# Side-chain swaps in a nanobody against ribosomal protein S16

The nanobody covered a surface of helices and neighbouring β-strands on the 30S ribosomal protein S16 from Fokinia, where exposed nonpolar side chains lay among charged and polar ones. All structures and binding effects described here were computed, and none is an experimental finding.

Target sequence: MSLKIRLARTRGKPFRIVAADVRAPRDGKFKYNLGYYNPVLNCEPSDKFKIDLEKAEFLISQGAQVSKRVAKLMSLCTEKNIIKR

Starting nanobody (VHH, 124 residues): QVQLVESGGGSVQAGGSLRLSCAASGSSISTYVNAWFRQAPGKGREGVAVILGVAFSFDAVKGRFTISQDNAKNTLYLQMNSLKPEDTAMYYCAADSLDSDGFSFNNPNYYDYWGQGTQVTVSS

Residues are numbered sequentially along each chain, without an antibody numbering scheme. In the starting model, the binder's CDR2 loop lay against the target's helices, while CDR3 reached both the helices and the strands. A script chose the swaps. Each trial was built on and compared with the working design, the best one found up to that point.

Trial 1. L98E replaced a CDR3 leucine that rested against A71 in a target helix. Predicted affinity decreased, and the variant could not be placed on the target with confidence. The methyl group of alanine offers nothing to a carboxylate, so the likely cost was an exchange of nonpolar contact for a poorly solvated charge.

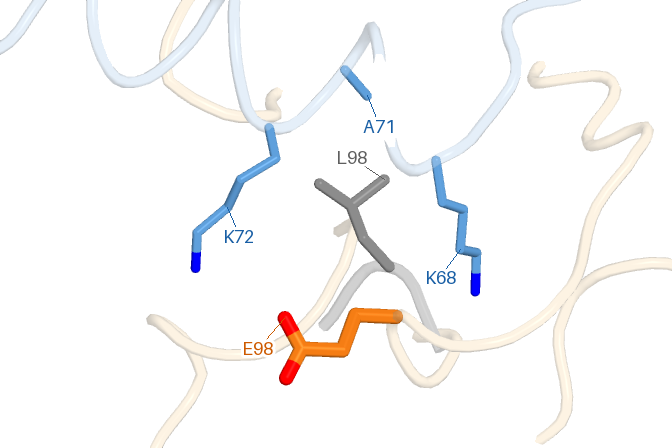
L98E is shown near target K68, A71 and K72, with the old side chain gray, the new one orange and target residues blue. Only one of the repeated predictions is pictured each time, with dashes for its possible hydrogen bonds; a bond that most other predictions lack is treated as absent in the text.

Trial 2. F56R/F103W/S104Y altered both loops. F56 in CDR2 lay against target L53, E57 and M74. In CDR3, F103 shared a backbone hydrogen bond with target V66, and S104 grazed target G63, A64 and Q65. The combination was a predicted loss, with no dependable binding pose. A charge in the nonpolar patch or added bulk beside the strand could have been responsible, but the effects were not separable.

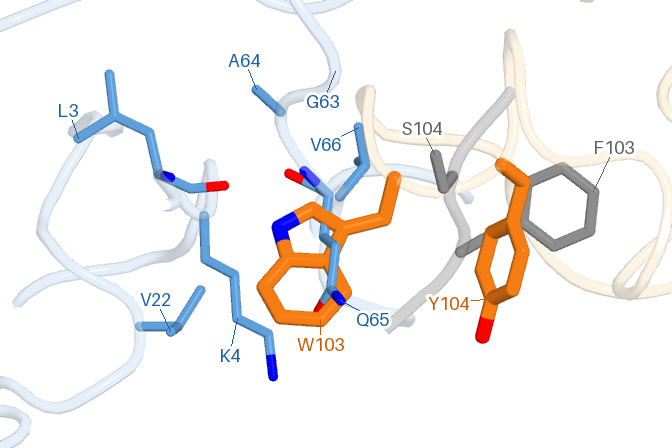
F103W and S104Y are overlaid on the earlier design's pose, near target K4, G63, A64, Q65 and V66.

Trial 3. L52V/D99N/F105L changed three contacting residues. L52 in CDR2 met target A71, M74 and S75. In CDR3, D99 made a backbone hydrogen bond to target K68, and F105 covered target I60, V66 and M74. The set was expected to reduce affinity, and its pose was uncertain. Two nonpolar side chains had shrunk around M74, which may have loosened the packing, although this trial alone could not single out a swap.

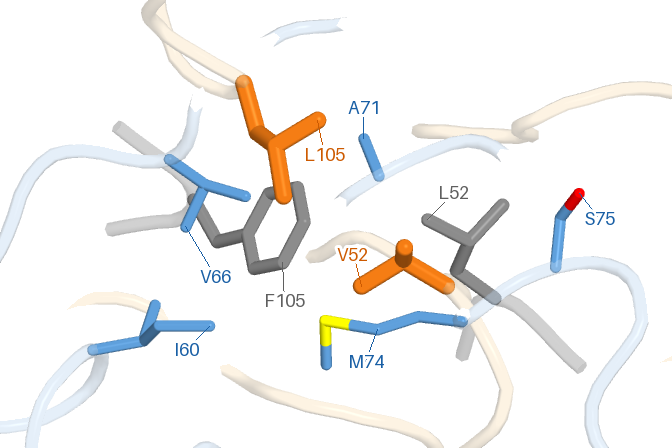
L52V and F105L are shown with target I60, V66, A71, M74 and S75.

Trial 4. L52V was tested alone, shortening the side chain that spanned target A71, M74 and S75. The result was a predicted loss without a reliable pose, so this swap could have been enough to account for the previous outcome. Valine is nonpolar but has one carbon fewer than leucine, and it probably filled the space against the helix less well.

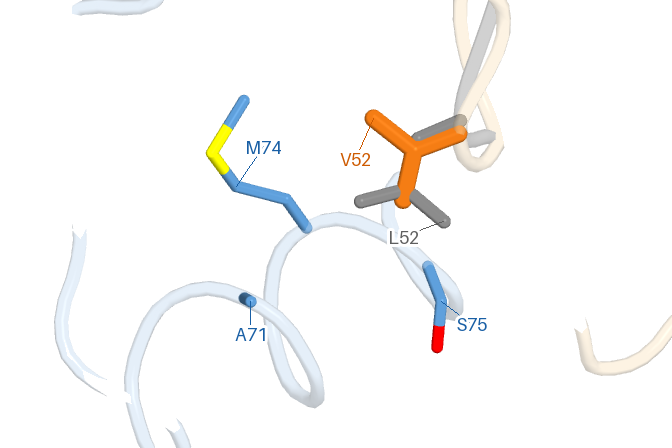
L52V is shown beside target A71, M74 and S75.

Trial 5. L98F/D99G/S100D rewrote a stretch of CDR3 in which L98 touched target A71, D99 bonded to target K68 through the backbone, and S100 brushed the same lysine. Predicted affinity fell, and the model did not settle on a complex. The ring may have been too bulky for the site, or the glycine may have left the loop too flexible. Placing an acid near K68 was not enough to make the combination favorable.

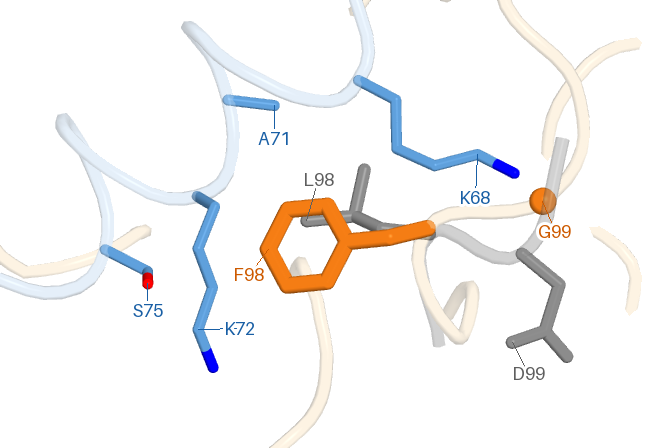
L98F and D99G are shown near target K68, A71, K72 and S75.

Trial 6. L98R put a long, positively charged side chain in place of the leucine against target A71. It was expected to reduce affinity and gave no trustworthy pose. Repulsion from target K68 and K72 was possible, but glutamate had also fared poorly here. The simpler inference was that this position needed a nonpolar side chain.

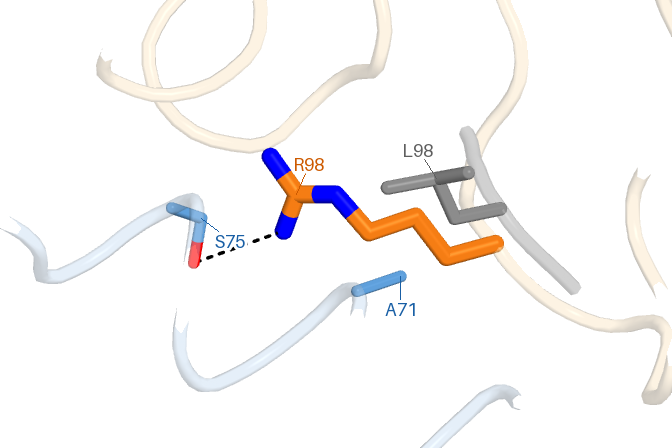
L98R is shown with target A71 and S75.

Trial 7. F103P changed the CDR3 residue whose backbone paired with that of target V66. This was a predicted loss, and the binder's placement became uncertain. Proline has no amide hydrogen to donate and restricts the main chain, either of which could have disrupted pairing with the target strand.

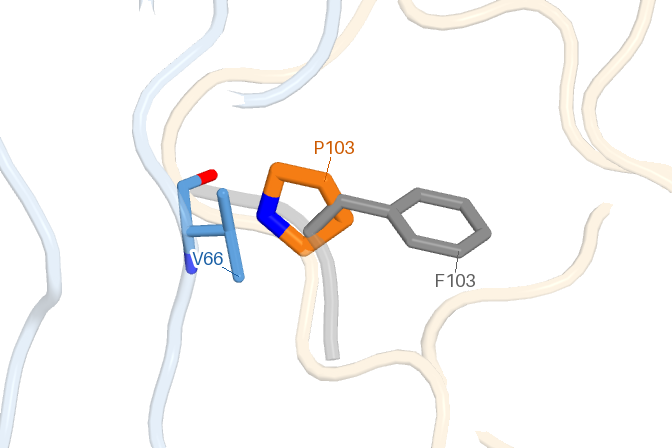
F103P is shown next to target V66.

Trial 8. F56N exchanged the CDR2 ring lying across target L53, E57 and M74 for a small amide. Predicted affinity decreased, with no well-defined complex to inspect. Asparagine probably could not replace the broad nonpolar face that phenylalanine presented to the leucine and methionine.

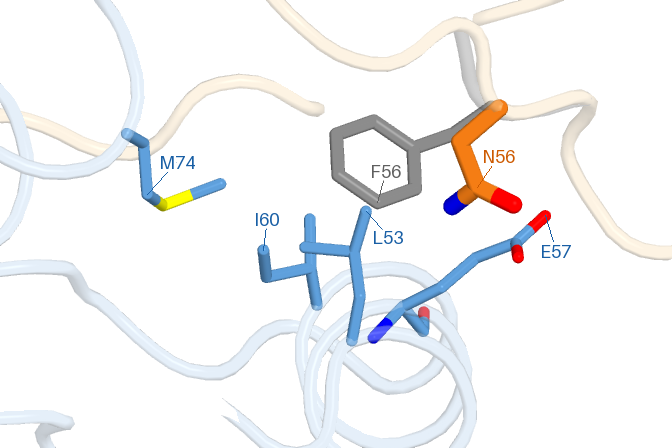
F56N is overlaid on the earlier design's pose, with target L53, E57, I60 and M74.

Trial 9. D99S removed the charge from the CDR3 residue that made a backbone hydrogen bond to target K68. The swap was expected to enhance affinity and entered the working design. S99 only skimmed K68, and binder F105 lost its contact with target M74, so the contacts did not explain the gain. A small, neutral side chain may have suited the loop's conformation better.

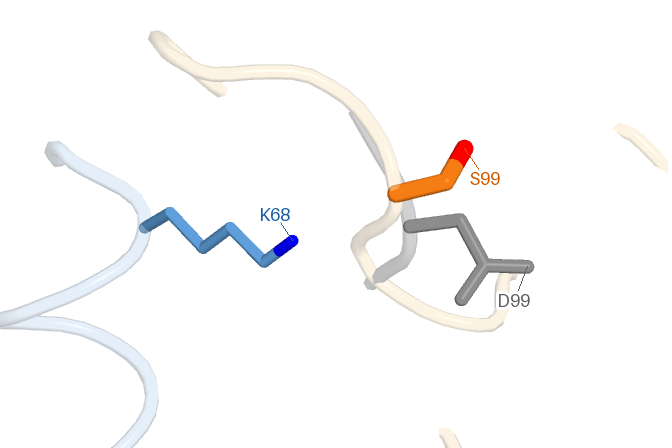
D99S is shown beside target K68.

Trial 10. G53D/D101G/S104G added an acid to CDR2 and two glycines to CDR3. G53 lay at the edge of target M74, S75 and C77, and S104 lightly touched target G63, A64 and Q65. D101 formed a salt bridge with target K4 and a hydrogen bond to the backbone of target K68. The outcome was a large predicted loss, with no credible pose. Removal of the D101 side chain, a floppier CDR3 and a new charge near the helix were all plausible causes, and none was isolated.

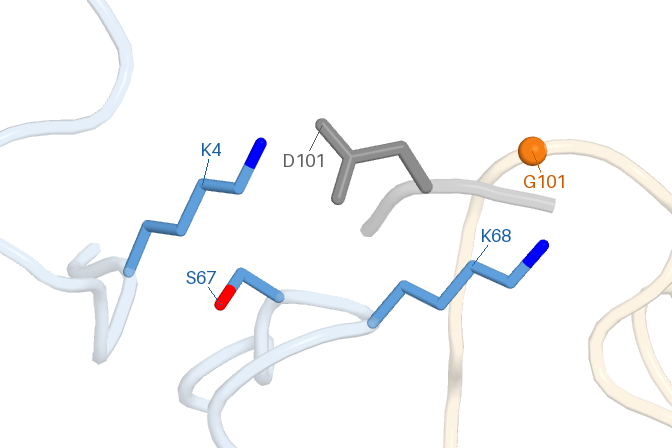
D101G is overlaid on the earlier design's pose, near target K4, S67 and K68.

Trial 11. L98I replaced the leucine against target A71 with its isomer. Predicted affinity increased, and the swap joined D99S in the working design. I98 still contacted A71 and gained no new partner. Unlike glutamate and arginine, it preserved the nonpolar contact, and its branch close to the backbone may have improved the fit or steadied the loop.

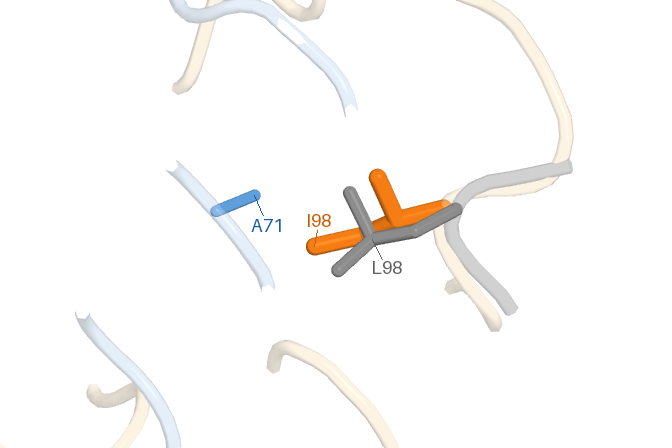
L98I is shown with target A71.

Trial 12. F56R was tried alone, at a point when the CDR2 ring lay against target E57, I60 and M74. It was expected to reduce affinity sharply, and the variant lacked a convincing pose. Arginine could in principle have paired with E57, but no net benefit appeared. Together with F56N, this suggested that covering nonpolar surface mattered more here than offering the glutamate a polar partner.

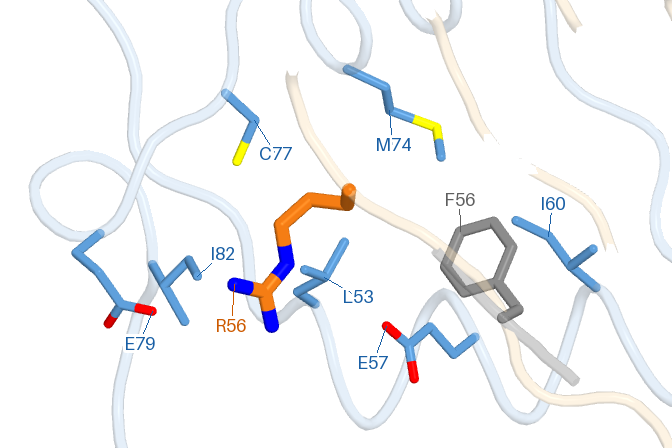
F56R is overlaid on the earlier design's pose, among target residues including L53, E57, I60 and M74.

Trial 13. S100Y/G102Y/F103M changed the strand-facing part of CDR3. S100 grazed target K68, G102 had only marginal contact with target K4 and Q65 through K68, and F103 paired with the backbone of target V66. The combination was a predicted gain, and all three swaps were carried forward. Y102 spread across target K4, R6, Q65 and S67, M103 kept the backbone bond, and Y100 still only brushed K68. Binder I98 picked up target K68 and K72, and binder L52 regained contact with target M74. Meanwhile, binder D101 lost its salt bridge to K4, its contact with S67 and its earlier hydrogen bond to the K68 backbone. Y102 was the most visible candidate for the gain, since an aromatic ring can lie along lysine and arginine side chains, but it was never tested alone.

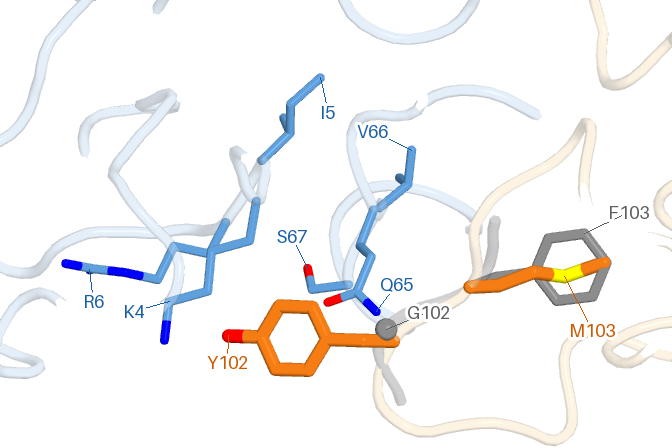
G102Y and F103M are shown with target K4, I5, R6, Q65, V66 and S67.

Trial 14. L52I rearranged the branching of the CDR2 side chain against target A71, M74 and S75. Predicted affinity was essentially unchanged, and the working design kept leucine. I52 retained all three partners, and binder F56 gained a contact with target L53. Set beside the valine result, this suggested that side-chain size mattered more here than the position of the branch.

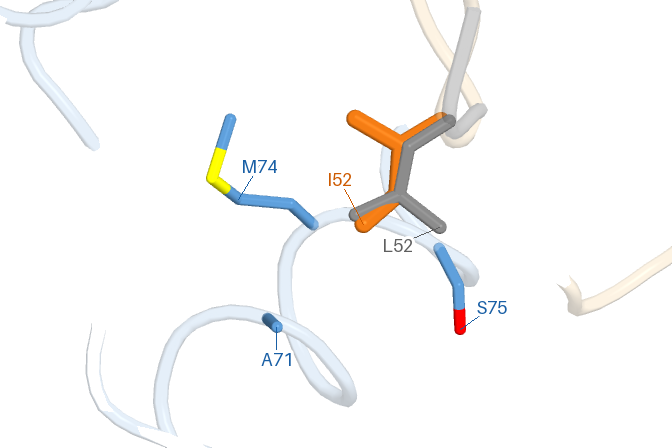
L52I is shown beside target A71, M74 and S75.

Trial 15. S28P changed a CDR1 residue that had no persistent contact with the target. The swap was predicted to be neutral and was not retained. P28 also stayed clear of the target, so any stiffening of this loop apparently had little bearing on the interface.

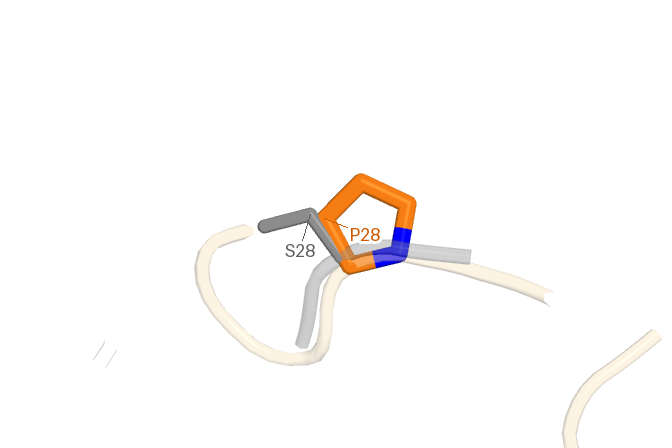
S28P is shown with no target residue close enough to be drawn.

Trial 16. V33I added one carbon to another CDR1 residue without a lasting target contact. Predicted affinity decreased steeply. I33 made no stable contact either, but binder L52 lost target A71 and S75, and binder I98 lost target K68. V33 probably supported the contacting loops from behind, where even a little extra bulk could displace them.

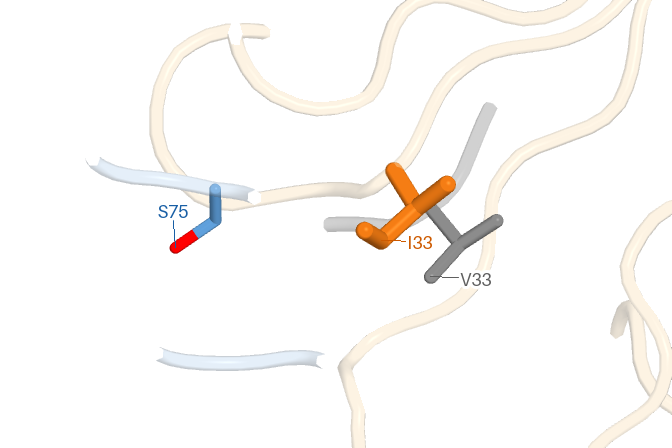
V33I is shown with target S75.

Trial 17. G53N gave a side chain to the CDR2 glycine bordering target M74, S75 and C77. Predicted affinity stayed about level, and the working design kept glycine. N53 touched S75 and formed hydrogen bonds to the backbones of S75 and C77. These bonds may only have repaid the cost of shedding water and of losing glycine's conformational freedom.

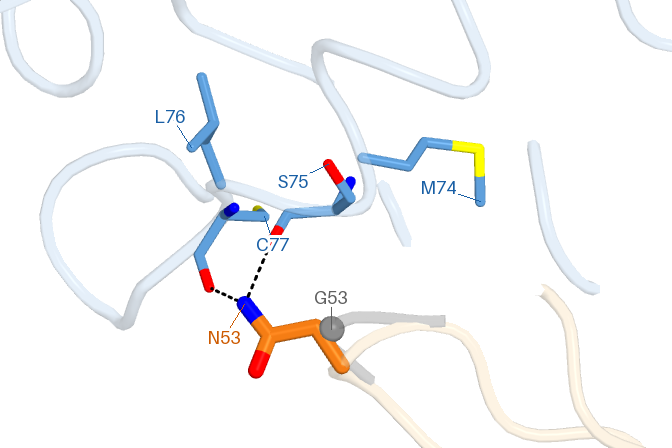
G53N is shown near target M74, S75, L76 and C77.

The best design overall was the one from trial 13, carrying L98I/D99S/S100Y/G102Y/F103M, all in CDR3. Its predicted affinity was far higher than that of the start, and its interface was modelled with confidence.

Final nanobody: QVQLVESGGGSVQAGGSLRLSCAASGSSISTYVNAWFRQAPGKGREGVAVILGVAFSFDAVKGRFTISQDNAKNTLYLQMNSLKPEDTAMYYCAADSISYDYMSFNNPNYYDYWGQGTQVTVSS

In the final model, binder F105 again touched target M74, and D101 held a backbone-to-backbone hydrogen bond with target K68. Binder K62, in the framework, formed a salt bridge with target E57, and binder Y110 hydrogen-bonded to target Q65.

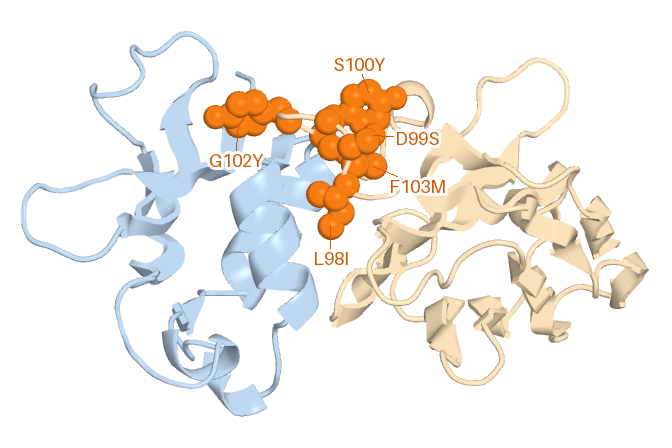
The whole final complex is shown with the target pale blue, the binder pale orange and the side chains that differ from the start as orange spheres.

The predictions favored nonpolar side chains of well-matched size against the target's helices: leucine or isoleucine at binder position 52 for A71, M74 and S75, isoleucine at 98 for K68, A71 and K72, and phenylalanine at 56 for E57 and I60. Binder V54, F58 and F105 completed this cover over target L53, S61, I60, V66 and M74, although none was varied alone. Along the strands, the favored design had a residue at 103 able to pair with the V66 backbone and, as part of a joint change, a tyrosine at 102 across K4, R6, Q65 and S67. Serine was preferred to aspartate at 99. The changes to avoid, by these predictions, were a charge at 98, a polar or charged residue at 56, a smaller side chain at 52, proline at 103 and extra bulk at the supporting position 33.